Interviewer: How does a nanobody grip a site made largely of loops, where oily side chains lie among charged ones that prefer water? Our target is a YhcH/YjgK/YiaL family protein from Vibrio.

Its sequence is: MLACHFHASDYRALLPALFVRAIDYVVSQDLNALESGRHTIPGIEQDDAFFMILDYQTTAESPVGPEFHHKYCDVQFIIQGEEQFGWAELTDTQHQQLSQEYHYDSQRDICFFDPQLVTLSYQTMSHDQFYLFPPRTAHMPNLSVTKTSQVRKVVIKLKYPA

The starting nanobody is: DVQLQESGGGSVQAGGSLTLSCTASGLNIHLFAMGWYRQAPGKERELIATIRNYRPMLYKDSVQGRFIITRDNTGDNTKSTVTLQMNRLKPEDTAVYYCNTIDSYTYRDTWGQGTRVTVSS

This is the structural model for those sequences.
């Protein structure tokens, strides 16, 4: 997992140029005015990058468990509300074995698994930062910080490797 | 849109059993998480049990070993029935029980109307 301040320039040199272009475009939008759901990025093929506006309420316990991916990195940042997420780095072996045991869904590019199989670190989302999850970084979003919160969040899907 | 229909609530004495049922209808309903929440008077709604066709399956610690969640999908993936078998009921299990579905990709949820369970000592 990589946590970056929007106003710190280091990520611009560290990330692929396509990722930086996608992030810059999305951050420049009036994100409170966009409809919930999937959106395209002008000048970028939809299979290479797209973003989603998600609107939901947080829960004290995850009903679905931690998730990981194969095809896309996530870049996530909160627009409204409060959210905590759990995360853990998977080895290549863990990623392969969990994908088989828990039946990775190639159409949604997602796999859920039993949280007892990893030790999760927890992070409260800062409104000043985005969080990048490579495909092998397990993450468990939608957690309440102290109480149920209505959340508006951006998820940018970035094809990996770029 | 997802449609939910719940049944099975009622009154029972402590140590008794009840079975709750929830049928969810919708496109690709087999890909949705389904579960049961409960809300006791003056308390927040709490997750009791969740199930998917695959894993993870979760139980709240206070019901582990007493409650059993099971799921049955139709062959065309447009209906799913989740059953909560509640055994060795205690007065603290008294609550309104809600069926819930969650799109695992968007976290959009749908709630049932609730079914009341009363456990008397």
């Amino acid at each position: 997992m990589l946590a970056c301040h929007f106003h710190a320039s280091d990520y611009r040199a560290l990330l692929p140029a396509l990722f930086v272009r996608a992030i810059d475009y999305v951050v420049s939008q009036d994100l409170n005015a966009l409809e919930s759901g999937r959106h395209t990025i002008p000048g970028i093929e939809q299979d290479d990058a797209f973003f989603m506006i998600l609107d939901y309420q947080t829960t004290a316990e995850s009903p679905v468990g931690p998730e990981f991916h194969h095809k896309y990195c996530d870049v996530q940042f909160i627009i409204q509300g409060e959210e905590q997420f759990g995360w853990a780095e998977l080895t290549d072996t863990q990623h392969q074995q969990l994908s088989q045991e828990y039946h990775y869904d190639s159409q949604r590019d997602i796999c859920f698994f039993d949280p007892q199989l990893v030790t999760l670190s927890y992070q409260t989302m800062s409104h000043d930062q985005f969080y990048l999850f490579p495909p092998r970084t397990a993450h468990m979003p939608n957690l309440s910080v102290t109480k149920t919160s209505q959340v508006r969040k951006v998820v940018i899907k970035l094809k990996y490797p770029a | 849109d997802v449609q939910l229909q719940e049944s099975g609530g009622g009154s029972v004495q402590a140590g008794g059993s009840l079975t709750l049922s929830c049928t969810a209808s919708g496109l690709n309903i087999h890909l949705f998480a389904m579960g049961w929440y409960r809300q006791a008077p003056g308390k927040e709604r709490e997750l009791i049990a969740t199930i998917r066709n695959y894993r993870p399956m979760l139980y709240k610690d206070s019901v582990q070993g007493r409650f059993i969640i099971t799921r049955d999908n139709t062959g065309d993936n447009t209906k799913s029935t989740v059953t909560l078998q509640m055994n060795r009921l205690k007065p603290e299990d008294t609550a309104v029980y809600y069926c819930n579905t969650i799109d695992s990709y968007t976290y959009r949820d749908t709630w049932g109307q609730g079914t009341r369970v009363t456990v008397s000592s």

Designer: It must cover nonpolar surface while giving buried polar groups suitable partners. Every structure and outcome here is computed, and none is measured. Residues belong to the binder unless I assign them to the target, and each variant is compared with the parent sequence, the best design so far.

Interviewer: How does affinity compare with Y54->I, S104->M and Y107->V?

Designer: It is predicted to be far lower. In the parent, Y54 rests on target H103, S104 meets target F112, and Y107 packs around target Y56 and hydrogen bonds to target E67. The variant has no reliable placement, so I cannot say which change matters.

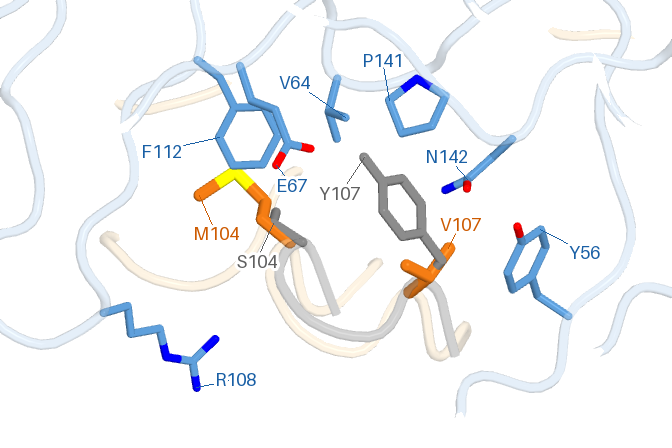
Y107->V and S104->M near target Y56, E67 and F112, with old side chains gray, new ones orange and target residues blue. Throughout, dashed lines are the polar contacts of just the one model drawn; the text counts only contacts that most of the models share.

Interviewer: Do D103->S, Y105->F and Y107->F change how sticky the binder is?

Designer: It is modelled as much less sticky. The mutations remove the charge pairing D103 with target R108, along with the hydroxyls of both tyrosines. Lost polar bonds may be responsible, but there is no dependable bound structure to check.

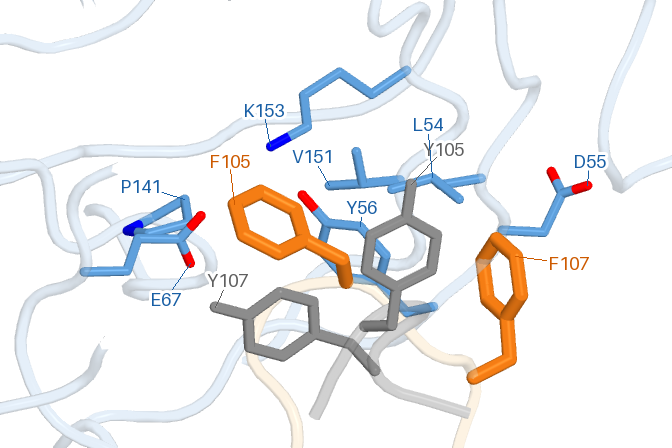
Y107->F and Y105->F, laid onto the parent's pose, near target L54, Y56 and E67.

Interviewer: What do H30->R, S104->T and R108->Q do to binding?

Designer: They improve predicted binding and are carried forward. T104, with its extra methyl, keeps target F112 and adds target V64. Q108 hydrogen bonds to the backbone of target D55, where arginine had no lasting partner. Position 30 has none before or after. Either new contact could contribute.

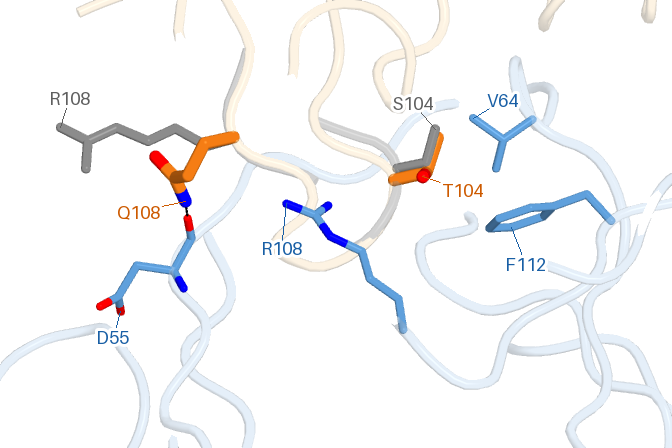
S104->T and R108->Q with target D55, V64 and F112.

Interviewer: Verdict on L31->W, R55->S and Y105->D?

Designer: Detrimental, by prediction. S55 gives up arginine's salt bridge to target E101 and hydrogen bond to target Y102. Binder D105 pairs with target R108, but D103 stops doing so, and W31 adds contact with target D105. The losses plausibly outweigh the gains.

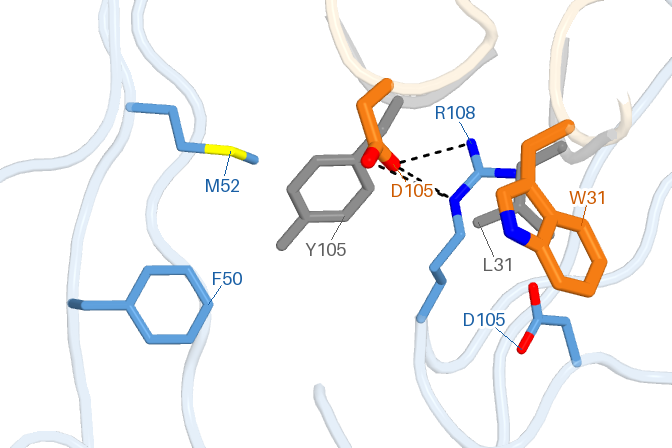
Y105->D and L31->W with target M52, D105 and R108.

Interviewer: Imagine P56->L, I102->Y and Y105->E. How does affinity compare?

Designer: Predicted affinity is higher, making this the parent sequence. Where proline had no stable contact, L56 lies against target Y102, F112, F113 and D114, a largely aromatic patch suited to leucine. Binder Y102 keeps target P63, adds target V64 and hydrogen bonds to target N142. E105 takes over from D103 in pairing with target R108, while Y107 loses its bond to target E67. The credit cannot be divided.

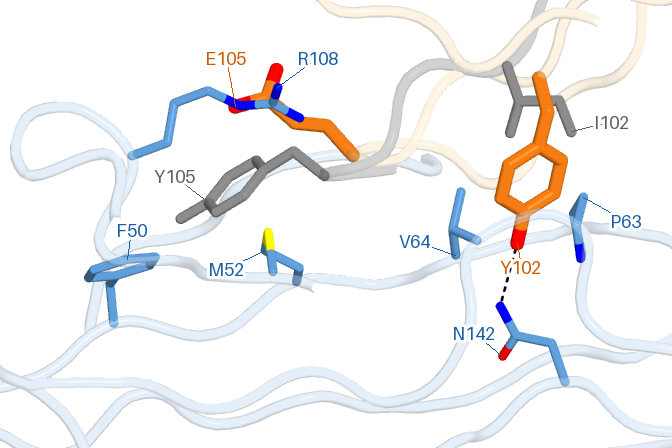
Y105->E and I102->Y with target P63, V64, R108 and N142.

Interviewer: With R52->N, is the binder more or less sticky?

Designer: It is predicted to be stickier, and the mutation stays. R52 packed against target V64 but put positive charge near target R108. Neutral N52 only grazes target F112. Since this lone change helps despite reduced packing, relief of repulsion is a likely reason.

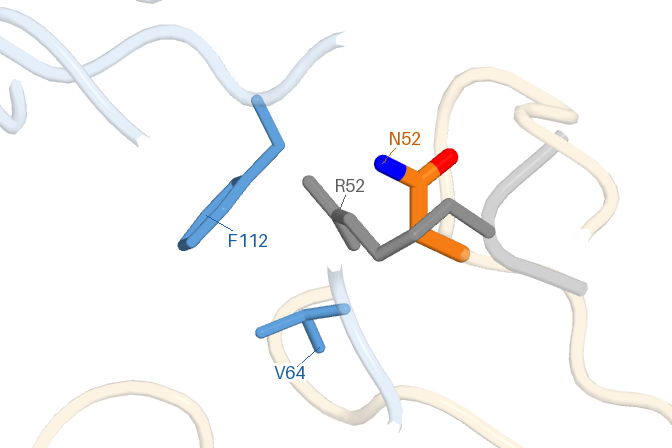
R52->N with target V64 and F112.

Interviewer: How does binding respond to L31->I, L58->W and E105->D?

Designer: Computed binding gets much worse. Positions 31 and 105 both hold on to target R108. W58, however, trades leucine's contacts with target V64 and P115 for target E61, and L56 loses target F112. The ring may fit poorly where leucine sat.

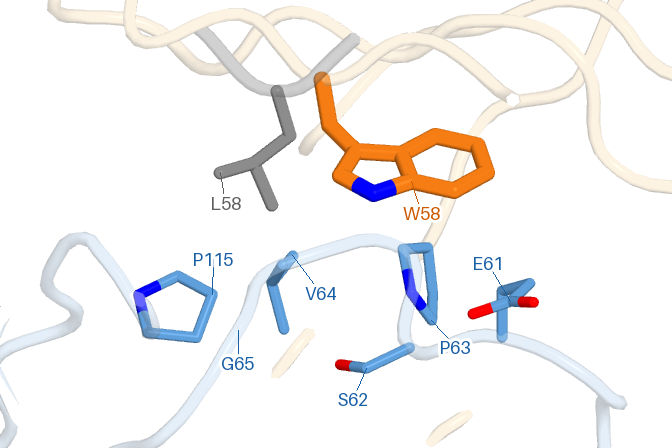
L58->W with target E61, V64 and P115.

Interviewer: Verdict on N52->Q, E105->V and Q108->V?

Designer: Detrimental in the prediction. Q52 gains a hydrogen bond to the backbone of target V64, but the valines cannot keep the salt bridge to target R108 or the bond to target D55. Those polar links seem worth more than the gain.

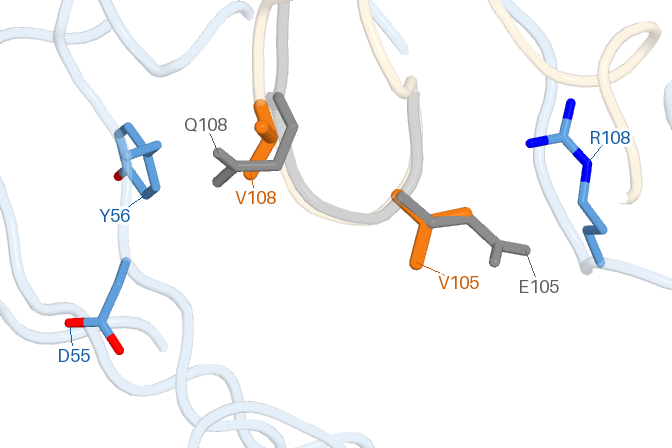
E105->V and Q108->V with target D55, Y56 and R108.

Interviewer: Suppose only I29->V differs. How does affinity compare?

Designer: Expected affinity is roughly unchanged, so the parent stays. Neither side chain at this CDR1 position steadily engages the target.

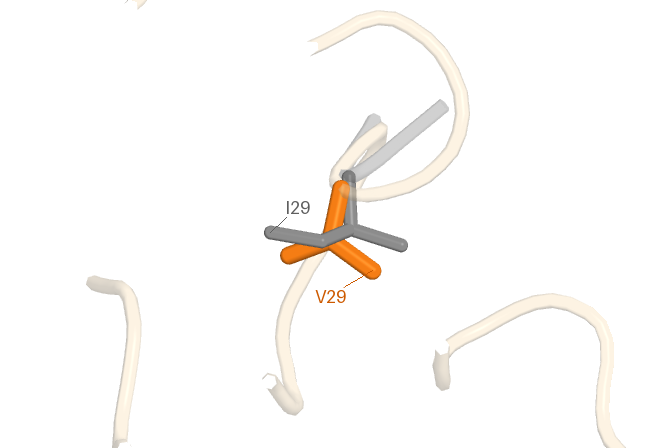
I29->V, with no target residue near enough to draw.

Interviewer: How sticky is the variant with L31->I, Y54->F and L58->F?

Designer: Far less sticky, as modelled. I31 still meets target R108. F54 lacks the hydroxyl, and loses both the hydrogen bond to target D105 and the packing on target H103. F58 leaves target V64 and P115 for target E61, as tryptophan did, and L56 loses its aromatic partners. Much of CDR2 appears unsettled.

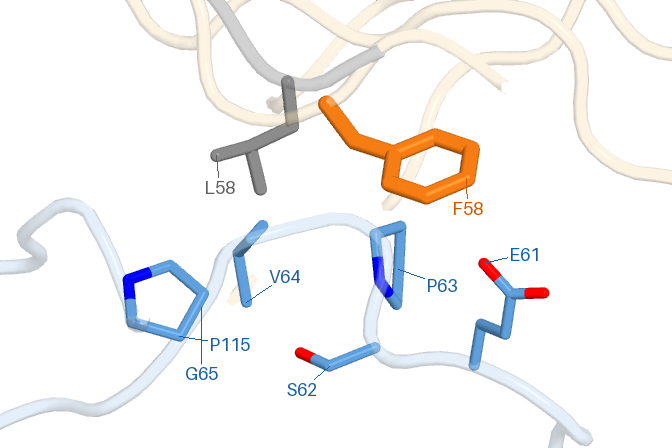
L58->F with target E61, V64 and P115.

Interviewer: Do Y102->I, Y107->G and D109->S alter binding?

Designer: Predicted binding stays about where it was, and the parent is kept. I102 retains target P63 but loses target V64 and N142, G107 only skims target Y56 and N142, and position 109 remains unengaged. L47 gains target P63, but the contacts do not really explain why losing both rings costs so little.

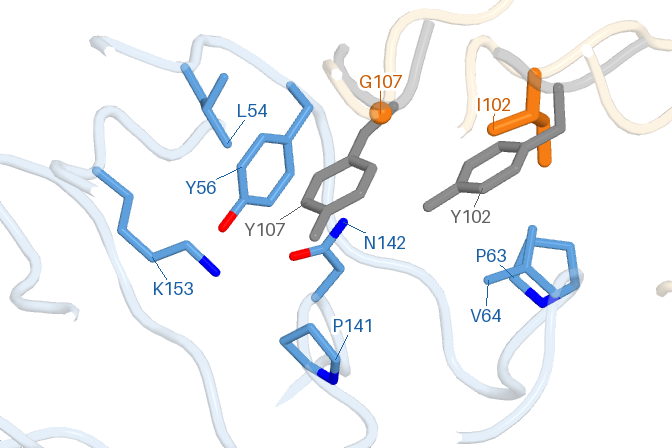
Y107->G and Y102->I with target Y56, P63, V64 and N142.

Interviewer: Verdict on M34->L, T104->E and E105->D?

Designer: Neutral by prediction, so none is adopted. E104 replaces threonine's hydrogen bond to target R108 with a salt bridge, and binder D105 keeps its own. Position 34 has no stable contact. Extra negative charge here apparently adds little, perhaps because it must shed water.

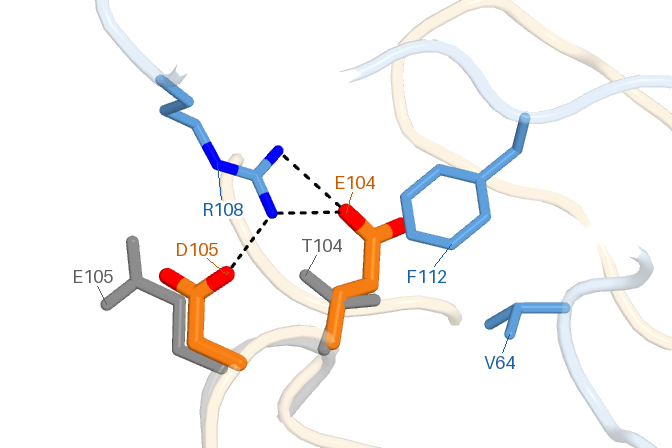
T104->E and E105->D with target V64, R108 and F112.

Interviewer: Where does affinity stand with T50->N, Y54->H and T106->Q?

Designer: Far lower, as computed. N50 preserves the backbone bond to target P63, and position 106 remains peripheral. H54 still lies on target H103 but no longer reaches target D105. That is the clearest loss, though it is not tested alone.

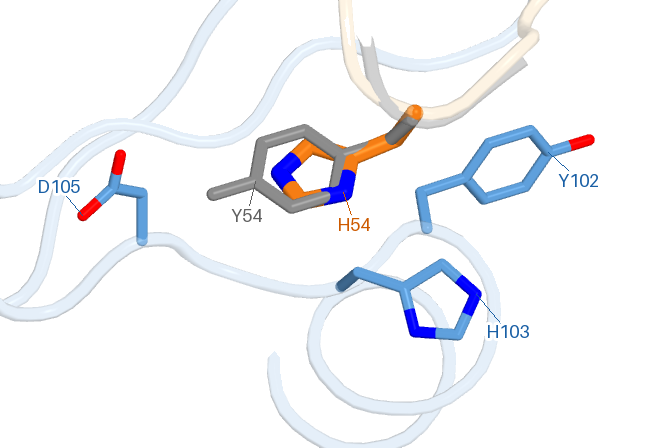
Y54->H with target Y102, H103 and D105.

Interviewer: Do N28->D, M34->L and D103->N change the stickiness?

Designer: The binder is predicted to be stickier, and this becomes the parent sequence. None of these positions steadily touches the target before or after. Elsewhere, Y107 gains target L54 and Y54 loses target H103. The contacts leave the improvement unexplained.

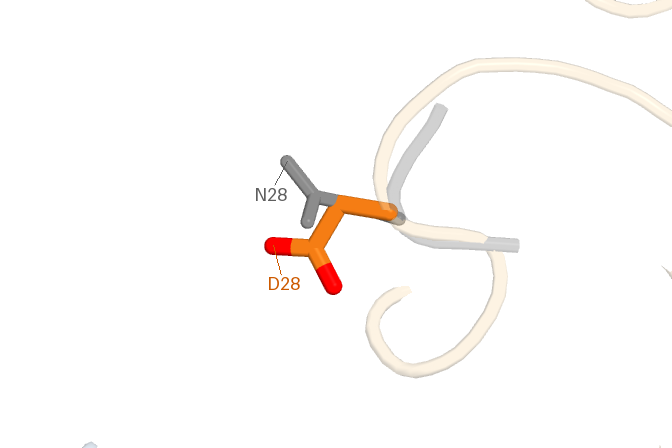
N28->D, with no target residue within drawing range.

Interviewer: What happens to binding with R30->K, T50->D and Y102->F?

Designer: It is predicted to be much worse. R30 only brushed target R108, but T50 bonded to the backbone of target P63, and binder Y102 to target N142. Since an earlier variant tolerates losing the latter bond, I suspect the new charge at 50, though the variant cannot be placed reliably.

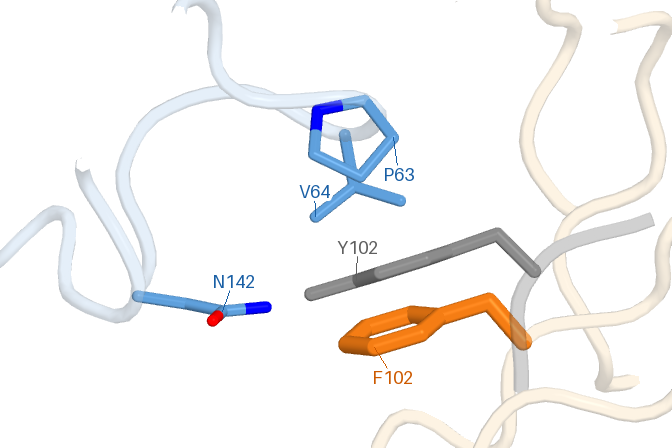
Y102->F with target P63, V64 and N142.

Interviewer: Verdict on L31->N, L58->M and Y102->D?

Designer: Strongly detrimental, by prediction. In the parent, L31 leans on target R108, while L58 and Y102 between them cover target P63, V64 and P115. Aspartate probably suits that nonpolar surface poorly, but no trustworthy complex emerges, and any of these mutations could matter.

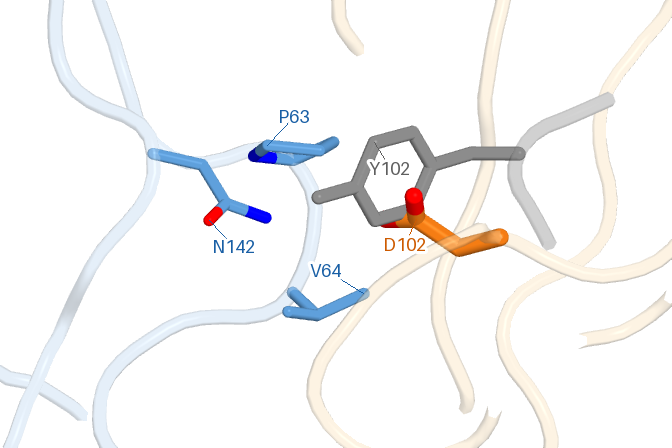
Y102->D with target P63, V64 and N142.

Interviewer: Imagine L31->I, T50->E and E105->S. How does affinity compare?

Designer: Expected affinity is far lower. Position 31 changes shape beside target R108, serine cannot form the salt bridge to that arginine, and E50 brings a longer, charged chain toward target P63. These are only possible causes, as the bound arrangement is uncertain.

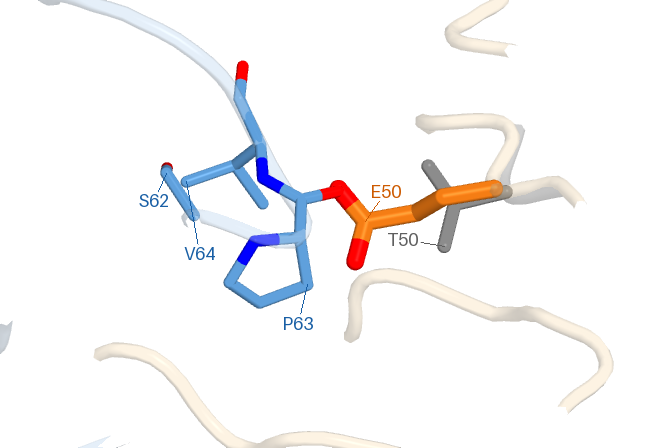
T50->E, laid onto the parent's pose, with target S62, P63 and V64.

Interviewer: How do T50->N, N52->D and Y54->N affect binding?

Designer: They worsen predicted binding. N50 keeps its bond to target P63, and D52 still just grazes target F112. N54 touches target H103 but gives up tyrosine's packing on target F112 and hydrogen bond to target D105, again suggesting that tyrosine's reach matters.

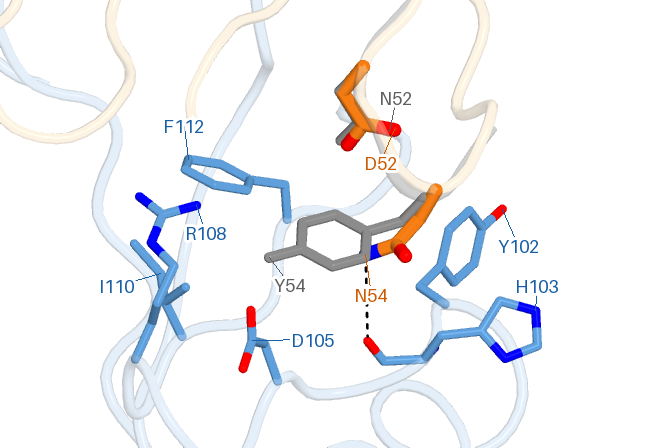
Y54->N and N52->D with target H103, D105 and F112.

Interviewer: Which design is best overall?

Designer: The one carrying N28->D, H30->R, M34->L, R52->N, P56->L, I102->Y, D103->N, S104->T, Y105->E and R108->Q. It is predicted to bind far better than the start, with a confidently modelled interface.

Its sequence is: DVQLQESGGGSVQAGGSLTLSCTASGLDIRLFALGWYRQAPGKERELIATINNYRLMLYKDSVQGRFIITRDNTGDNTKSTVTLQMNRLKPEDTAVYYCNTYNTETYQDTWGQGTRVTVSS

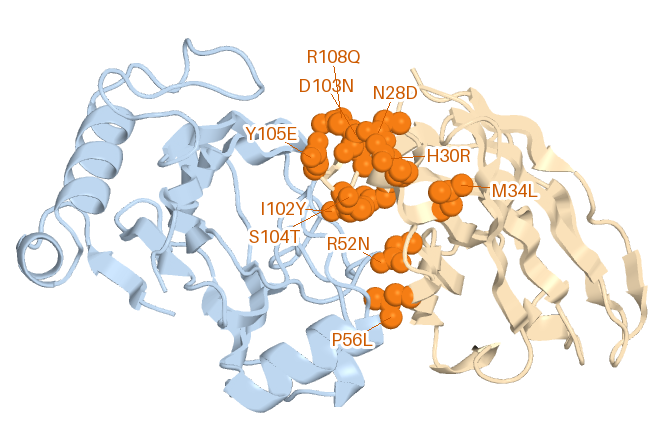
The final complex, with the target pale blue, the binder pale orange and side chains that differ from the start as orange spheres.

Interviewer: What does this target want from a binder?

Designer: In CDR2, the predictions favor a small hydrogen-bonding threonine at 50 against target P63, tyrosine at 54 reaching target D105, leucine at 56 on the aromatic patch around target F112, and leucine at 58 over target V64 and P115. Around target R108, they favor leucine at 31, a polar partner at 104, an acid at 105 and neutral asparagine at 52. Glutamine at binder position 108 bonds to the backbone of target D55. The tyrosines at 102 and 107 add packing, although one variant loses both at little predicted cost.

The predictions argue against arginine at 52, acids at 50, aromatic rings at 58, and giving up the tyrosine at 54 or the acid at 105. Only the first of those warnings rests on an isolated mutation; the others are inferred from mutations made together.